# Editing a minibinder against a bacterial MoaF-like domain-containing protein

Target sequence, possibly one domain of the protein: MPTIEYMASNTPSPYVFPAVGNLYEVDYGGDLLVRLEFHSISSLTIYGMKGKYKDFVETVKIEVTPLRQDVFMVAWQEENQTTVVHVEDFGKGVIYANITKPGNEFMRIEGPFRRVE

Starting binder, 72 residues: EDLFSEMSPAIRDRFLDRLIELEENADNSEFYPGGREEFLERTRRQLGPGDAPEFDEALEERLREREAAAQQ

The predicted pose of the binder on its target:
Amino acid sequence: MPTIEYMASNTPSPYVFPAVGNLYEVDYGGDLLVRLEFHSISSLTIYGMKGKYKDFVETVKIEVTPLRQDVFMVAWQEENQTTVVHVEDFGKGVIYANITKPGNEFMRIEGPFRRVE
Amino acid sequence: EDLFSEMSPAIRDRFLDRLIELEENADNSEFYPGGREEFLERTRRQLGPGDAPEFDEALEERLREREAAAQQ
């Protein structure tokens, strides 16, 4: 029976999160046109741009996990307990979003994103 | 947490400018039936209670700066 030694990594990630200080727009389709303003590695603000989400604003605490060059997992929870996990691929310009809303509504969506500012 | 205090000055100014622009629309928003006051209260809560005084002071200062620039 092989012995598996599980060690927590103490090595800093070589991948720098490129989004801090920038504003991005992601188009998931339909009314889900959203801007993301990254304030630090610990926070962003979500801006709804269109339709029933127009003028929605929420600032959230985030956790960023580098996955590989140009690809980052970003996770947060909103005040209404919506839970969001992004995979943000800065190389391909696509965000993959997993969103669980109150009442067990689960959305798995993706869209192109671009830097706006 | 201290989300506002972690922002650099330039990032903070951009954040405040966007909030100021959006609070002008808050009275017509289904998300903020209490208008501007509700919008700001939610923002304070989201930033963290420890940052609320610093946020309030910075917002007032930014509003004064924007008013002064508009009179130029």
């Amino acid at each position: 029976m092989p012995t598996i030694e599980y060690m927590a990594s103490n090595t800093p990630s070589p991948y720098v999160f490129p989004a801090v200080g920038n504003l991005y727009e992601v188009d998931y389709g339909g009314d889900l046109l959203v801007r993301l303003e990254f304030h630090s590695i610990s926070s962003l603000t979500i801006y709804g741009m269109k339709g029933k989400y127009k003028d929605f604003v929420e600032t959230v605490k985030i956790e960023v996990t580098p996955l590989r060059q140009d690809v980052f997992m970003v996770a947060w929870q909103e005040e209404n307990q919506t839970t969001v996990v992004h995979v943000e691929d800065f190389g391909k310009g696509v965000i993959y979003a997993n969103i669980t809303k109150p009442g067990n509504e689960f959305m798995r969506i993706e869209g192109p994103f671009r830097r706006v500012e | 947490e201290d989300l506002f205090s972690e922002m650099s000055p330039a990032i903070r100014d951009r954040f405040l400018d966007r909030l100021i622009e959006l609070e002008e629309n808050a009275d017509n928003s289904e998300f903020y039936p209490g208008g501007r006051e509700e919008f700001l209260e939610r923002t304070r809560r989201q930033l963290g209670p420890g940052d609320a005084p610093e946020f309030d002071e910075a917002l007032e200062e930014r509003l004064r700066e924007r008013e002064a620039a508009a009179q130029q």

The site on this MoaF-like protein lies mostly on β-strands. It offers aromatic and nonpolar surfaces at His39, Tyr47, Phe56 and Val57, alongside the acidic Glu37, Glu58, Glu79 and Glu117.

All structures and outcomes here come from computer prediction, with nothing measured in an experiment. Every edit is to the binder, and each design is compared with the baseline, the best design so far.

## Design 1: p.Ile11Ser, p.Tyr32Thr, p.Arg45His, p.Leu47Ser

Ile11 rests against target Gly21 and His39, Tyr32 hydrogen-bonds to the target's Val57 backbone, Arg45 pairs with target Glu79, and Leu47 grazes target Thr59. What happens when all four change?

Result: The design ranks far worse, with no reliable placement on the target. Shortening several contacting side chains probably removes too much support, but no single edit can be blamed.

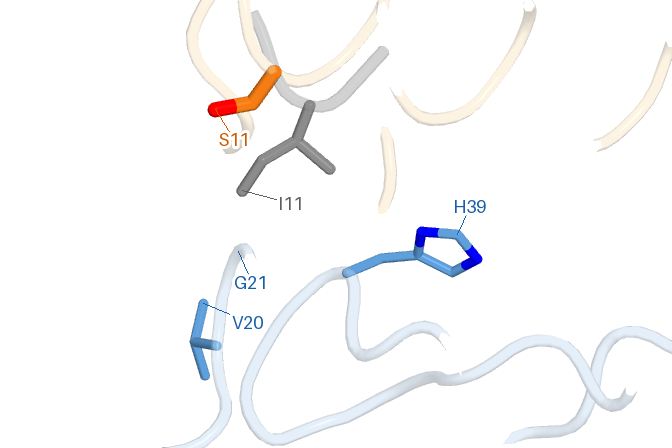
p.Ile11Ser is overlaid on the baseline pose, with the old side chain gray, the new one orange, and target Val20, Gly21 and His39 blue. Each close-up shows one of several predicted models, with close polar atoms joined by dashes; the text counts only contacts that most of the models share.

## Design 2: p.Gln46Arg

Gln46, in helix 2, lies against target Glu58, Thr59 and Glu79 and hydrogen-bonds to the Thr59 backbone. How does arginine compare?

Result: It is predicted to bind far worse. Arg46 keeps those contacts, adding a salt bridge to target Glu58 and a hydrogen bond to the target's Gln77 backbone. These seemingly favorable contacts do not explain the drop.

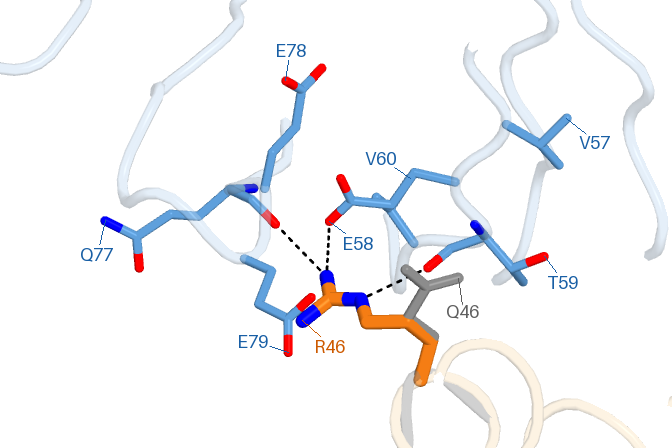
p.Gln46Arg is shown with target Glu58, Thr59, Gln77 and Glu79.

## Design 3: p.Phe15Arg

Phe15, in helix 1, sets its ring against target His39. What does arginine do here?

Result: The edit is predicted to diminish binding greatly, and the binder's position becomes uncertain. A flexible, charged side chain is probably a poor substitute for a flat, nonpolar ring against the histidine.

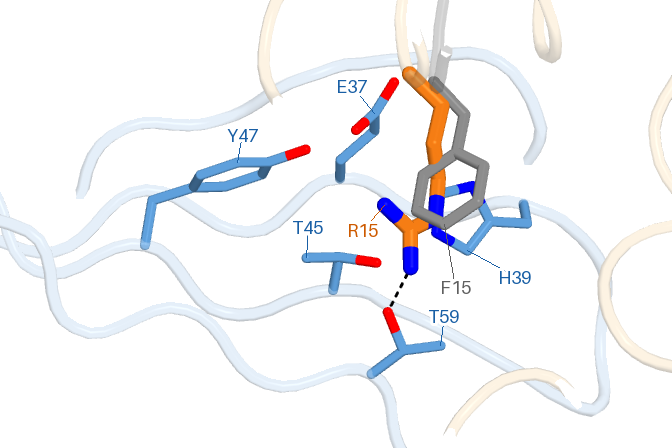
p.Phe15Arg appears beside target His39, Thr45 and Tyr47.

## Design 4: p.Tyr32Met

The binder's loop residue Tyr32 hydrogen-bonds to the backbone of target Val57. What follows when methionine replaces it?

Result: The design ranks about the same, so the baseline stays. Met32 makes no lasting target contact, suggesting that the tyrosine's hydrogen bond adds little.

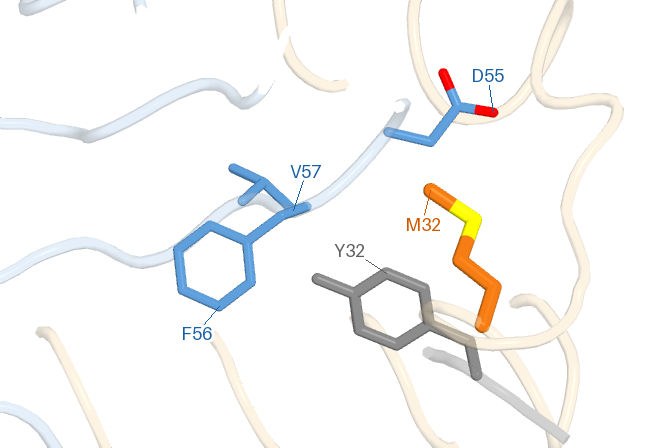
p.Tyr32Met is shown near target Asp55, Phe56 and Val57.

## Design 5: p.Leu3Ala, p.Arg14Asp, p.Phe31Met, p.Tyr32Val

Leu3 touches target Ser43 and Lys61, and Phe31 meets target Tyr53 and Phe56. Arg14 and Tyr32 hydrogen-bond to the target backbone at Gly21 and Val57, respectively. How does this combination fare?

Result: It ranks far worse, and no dependable complex emerges. Reduced loop packing and a charge reversal on helix 1 are plausible causes, though they cannot be separated.

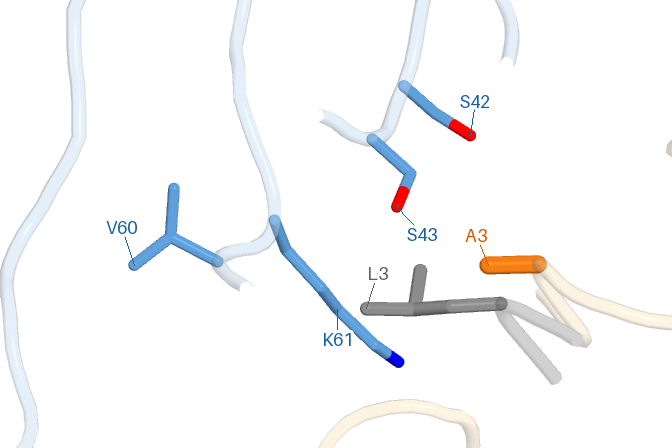
p.Leu3Ala appears with target Ser43 and Lys61.

## Design 6: p.Thr43Ile

Thr43, in helix 2, has no consistent contact with the target. Does isoleucine change anything?

Result: The edit is predicted to boost binding and enters the baseline. Ile43 lightly brushes target Val57 and Thr59. Elsewhere, binder Phe15 gains contact with target Thr45, and binder Gln46 gains a hydrogen bond to target Glu79. The larger, nonpolar side chain may help both helices settle against the strands.

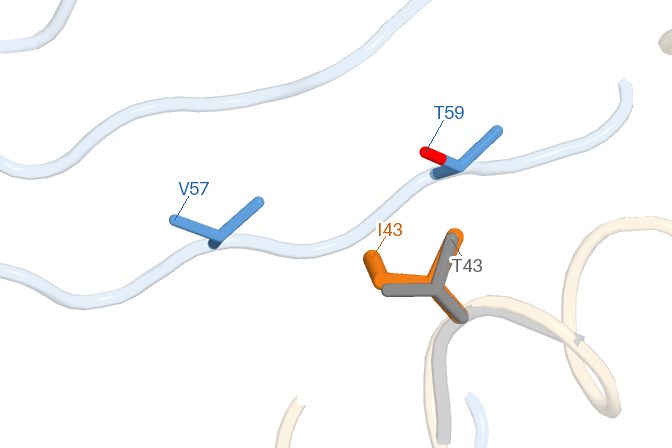
p.Thr43Ile is shown beside target Val57 and Thr59.

## Design 7: p.Glu6Phe, p.Met7Ala, p.Phe15Ile, p.Gln46Trp

Glu6 skims target Ser40 and Ser42, Met7 and Phe15 both touch target His39, and Gln46 hydrogen-bonds to target Thr59 and Glu79. What comes of redistributing bulk among them?

Result: Predicted binding is far worse, with no trustworthy pose. The edits may thin the packing around target His39 while crowding the polar patch at target Thr59.

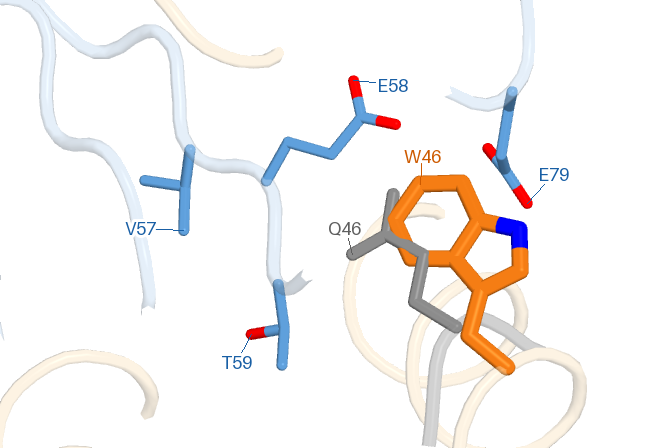
p.Gln46Trp is overlaid on the baseline pose near target Glu58, Thr59 and Glu79.

## Design 8: p.Ile11Val

Ile11, in helix 1, contacts target Gly21 and His39. How does valine, one carbon smaller, compare?

Result: The design ranks worse. Val11 still reaches target His39 but no longer packs against Gly21, so isoleucine's extra reach appears useful in this baseline.

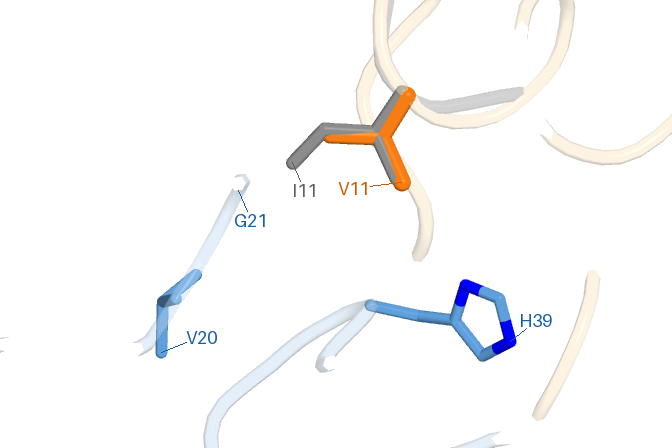
p.Ile11Val is shown with target Val20, Gly21 and His39.

## Design 9: p.Leu22Ile, p.Gln46Arg

Leu22, in helix 1, leans on target Tyr47, while Gln46 hydrogen-bonds to target Thr59 and Glu79. What does editing both do?

Result: The pair is predicted to diminish binding. Ile22 keeps target Tyr47 and adds Val57, and binder Tyr32 gains a hydrogen bond to the target's Asp55 backbone. Arg46 again engages target Glu58 and Gln77 but lacks the hydrogen bond to Glu79. Given design 2, arginine is the likelier liability.

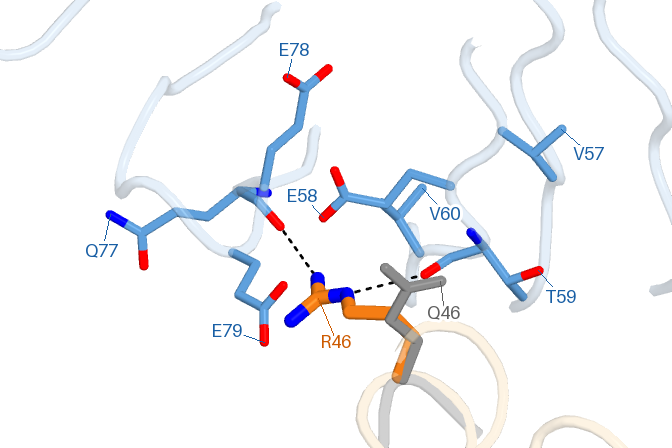
p.Gln46Arg appears among target Glu58, Thr59, Gln77 and Glu79.

## Design 10: p.Phe31Met, p.Gln46Lys

The loop residue Phe31 nestles against target Lys52, Tyr53 and Phe56, and Gln46 spans target Glu58, Thr59 and Glu79. How do methionine and lysine fare?

Result: Predicted binding is essentially unchanged, and neither edit is kept. Met31 trades target Lys52 for Asp55, to which binder Ser29 and Tyr32 also gain hydrogen bonds. Lys46 forms a salt bridge with target Glu58 but loses glutamine's hydrogen bonds. Gains and losses may cancel.

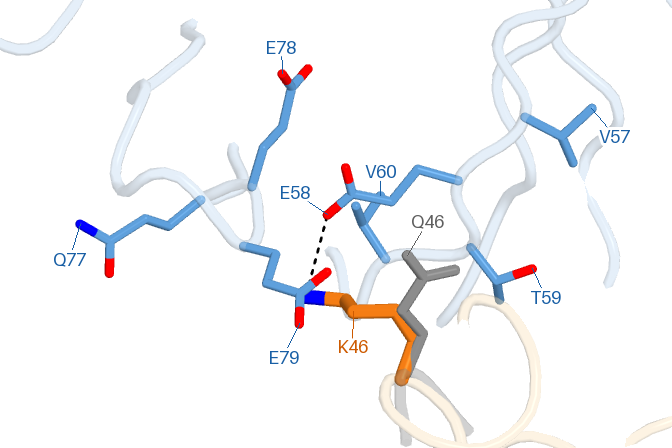
p.Gln46Lys is shown with target Glu58, Thr59, Val60 and Glu79.

## Design 11: p.Glu60Ala

Binder Glu60, in helix 3, makes no persistent target contact. Does removing its charge matter?

Result: The design ranks about level with the baseline, which stays. Ala60 does not engage the target either, probably explaining the lack of effect.

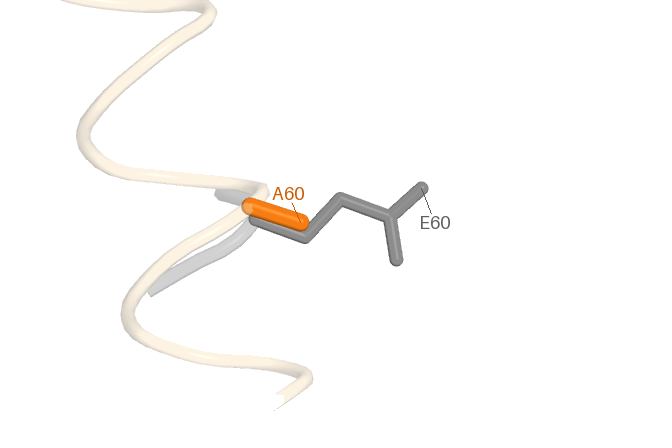
p.Glu60Ala is shown with no target residue close enough to draw.

## Design 12: p.Ile11Val, p.Leu19Thr

Along helix 1, Ile11 meets target Gly21 and His39, while Leu19 only grazes target Val57. What happens when both shrink?

Result: This design is predicted to bind far worse. Val11 touches target Gly21, Glu37 and His39, but Thr19 has no stable contact. Binder Leu22 gains target Val57, while binder Gln46 loses its hold on target Glu79. Since valine alone costs less, polar Thr19 probably adds to the penalty, perhaps by shifting how the helices sit.

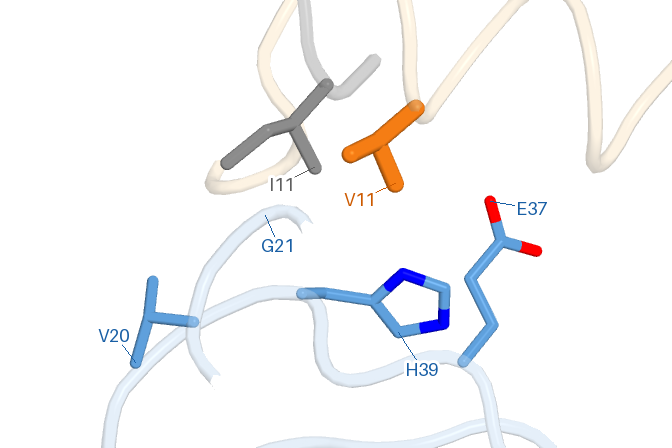
p.Ile11Val appears beside target Gly21, Glu37 and His39.

## Design 13: p.Gln46Arg

With Ile43 in the binder, Gln46 hydrogen-bonds to target Glu79 as well as the Thr59 backbone. How does arginine alone fare in this setting?

Result: It ranks far worse. Arg46 bonds to target Glu58 and the Thr59 and Gln77 backbones, but gives up the Glu79 hydrogen bond. That loss cannot be the whole reason, since design 2 has no such bond to lose. The milder drop in design 9 suggests that Ile22 partly compensates there.

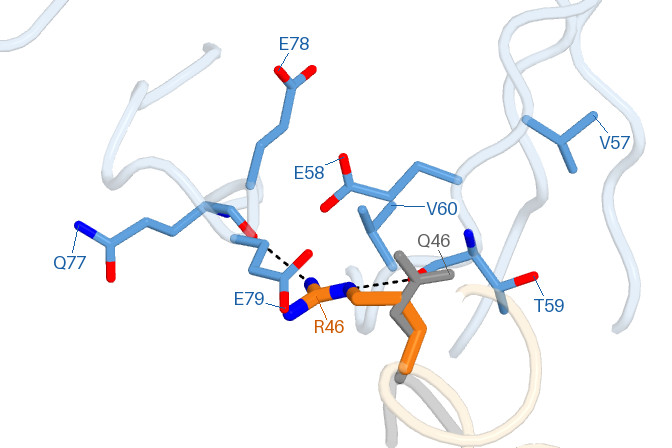
p.Gln46Arg is drawn with target Glu58, Thr59, Gln77 and Glu79.

## Design 14: p.Glu1Leu, p.Met7Gln, p.Arg18Asn, p.Gln46Tyr

Glu1 brushes target Lys61, Met7 touches target His39, and Gln46 bonds to target Thr59 and Glu79. Arg18, in helix 1, lies against target Tyr47 and forms salt bridges with Glu37 and Glu117. What do these edits do together?

Result: They are predicted to diminish binding sharply, leaving the binding mode unresolved. Short, neutral asparagine cannot reproduce Arg18's salt bridges, which is one possible cause among several.

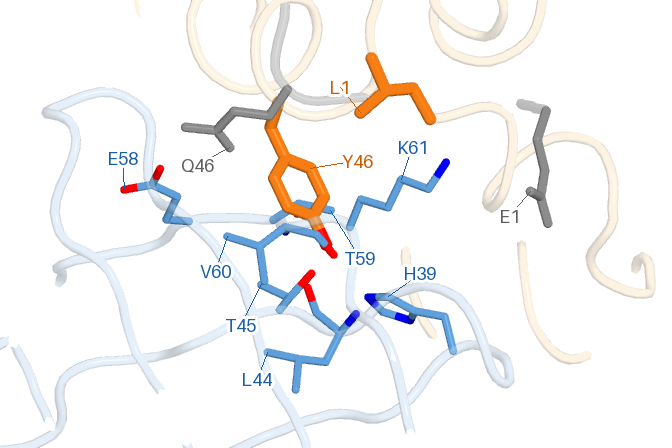
p.Gln46Tyr and p.Glu1Leu are overlaid on the baseline pose near target Glu58, Thr59 and Lys61.

## Design 15: p.Leu3Phe, p.Arg45Asn

Leu3, in the opening loop, contacts target Ser43 and Lys61. Arg45, in helix 2, forms a salt bridge with target Glu79. How does this pair of edits rank?

Result: It ranks far worse. Phe3 keeps leucine's partners and adds target Val60, whereas Asn45 loses steady contact. The missing salt bridge is a likely cause, although the bulkier Phe3 may contribute.

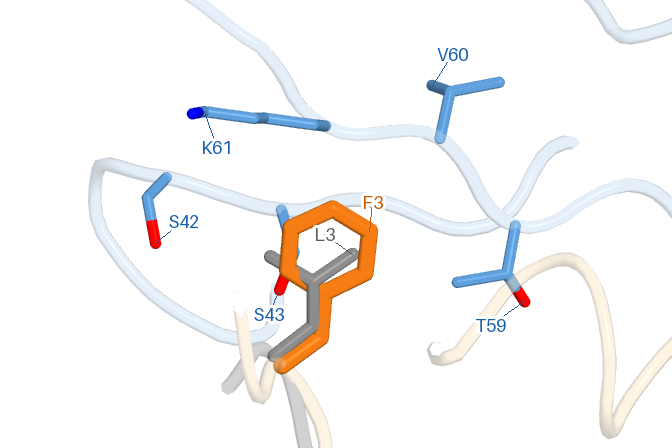
p.Leu3Phe is shown with target Ser43, Val60 and Lys61.

## Design 16: p.Ile11Val, p.Leu63Arg

Ile11 sits against target Gly21 and His39, while Leu63, in helix 3, has no regular target contact. What is the effect of changing both?

Result: The design is predicted to bind better, and both edits join the baseline. Val11 retains only target His39, and Arg63 makes no lasting contact. Because valine alone ranks worse, the gain appears to depend on Arg63, at least alongside Val11. The contacts do not reveal why.

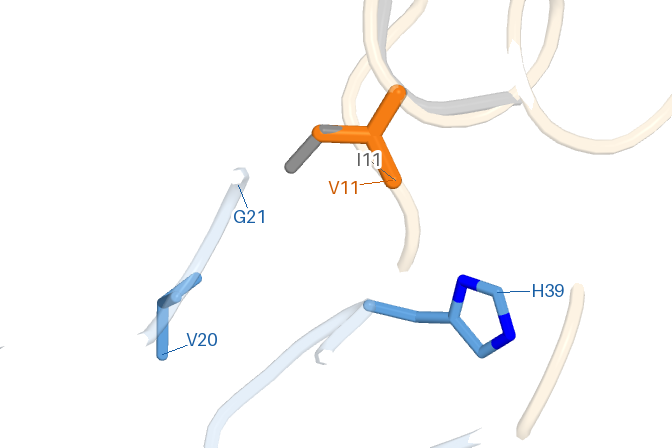
p.Ile11Val is drawn near target Val20, Gly21 and His39.

## Design 17: p.Phe15Thr, p.Tyr32Trp

Phe15 covers target His39 and Thr45, and Tyr32 bonds to the target's Val57 backbone. What happens when one ring is removed and the other enlarged?

Result: The design ranks far worse and cannot be placed with confidence. Losing Phe15 is the stronger suspect, given designs 3 and 4, but tryptophan could also crowd the loop.

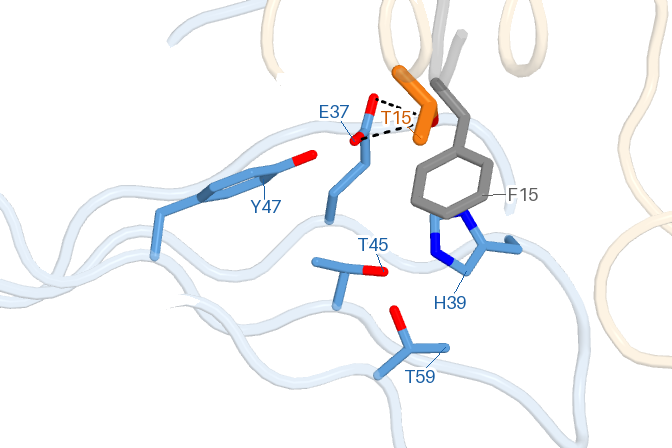
p.Phe15Thr appears with target His39, Thr45 and Tyr47.

## Design 18: p.Glu6Asn, p.Leu19Ile

The loop residue Glu6 now hydrogen-bonds to target Ser42, and Leu19 lightly touches target Val57. How do asparagine and isoleucine compare?

Result: Together they are predicted to diminish binding. Asn6 only skims target Ser40 and Ser42. Ile19 still grazes target Val57, against which binder Ile43 now packs. The lost hydrogen bond or the added β-branching in helix 1 could be responsible.

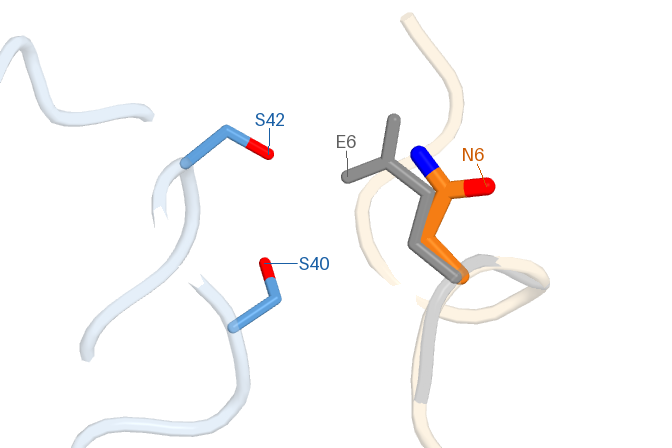
p.Glu6Asn is shown beside target Ser40 and Ser42.

## Design 19: p.Asp27Asn, p.Asn28Ser, p.Glu30Pro, p.Asp51Ala

Asp27 and Asn28 lie at the end of helix 1, Glu30 in the following loop, and Asp51 in helix 3. None consistently touches the target. What does editing them do?

Result: The design ranks better and becomes the baseline. The new residues make no steady target contacts either, so any explanation is indirect. Removing three negative charges may ease repulsion from the acidic site, and proline may stiffen the loop carrying binder Phe31. No edit can be credited individually.

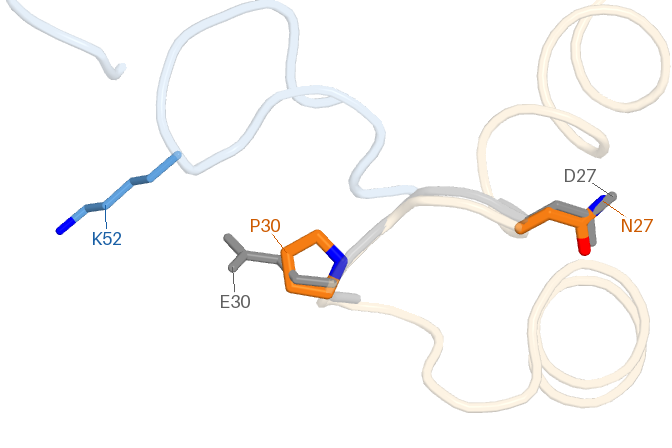
p.Glu30Pro and p.Asp27Asn are shown with target Lys52.

## The final design

Design 19 is the best overall, ranking far better than the start, with a confidently predicted interface. It carries p.Ile11Val, p.Asp27Asn, p.Asn28Ser, p.Glu30Pro, p.Thr43Ile, p.Asp51Ala and p.Leu63Arg.

Final sequence: EDLFSEMSPAVRDRFLDRLIELEENANSSPFYPGGREEFLERIRRQLGPGAAPEFDEALEERRREREAAAQQ

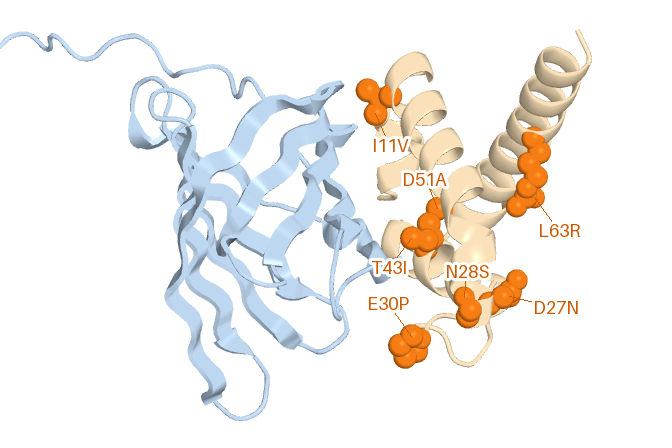
The whole final complex is shown with the target pale blue, the binder pale orange, and side chains that differ from the start as orange spheres.

## What this target wants from a binder

The predictions favor nonpolar packing around target His39, supplied by binder Met7, Phe15 and a branched residue at position 11, where valine ranks better only alongside Arg63. Every design replacing Phe15 ranks far worse. Further packing comes from Leu3 on target Ser43 and Lys61, Leu22 on target Tyr47, Phe31 on target Tyr53 and Phe56, and Phe39 on target Val57. At binder position 43, isoleucine is favored over threonine.

The favored polar contacts pair binder Arg18 with target Glu37 and Glu117, and binder Arg45 with target Glu79, although neither arginine is edited alone. Neutral Gln46 suits target Thr59 and Glu79, whereas the hydrogen bond from binder Tyr32 appears dispensable.

The predictions argue against arginine at binder position 46, despite its extra salt bridge, and probably against threonine at 19 or changing many contacting residues at once. They favor keeping the central contacts while adjusting positions at or beyond the rim, where the retained edits leave the binder less negatively charged.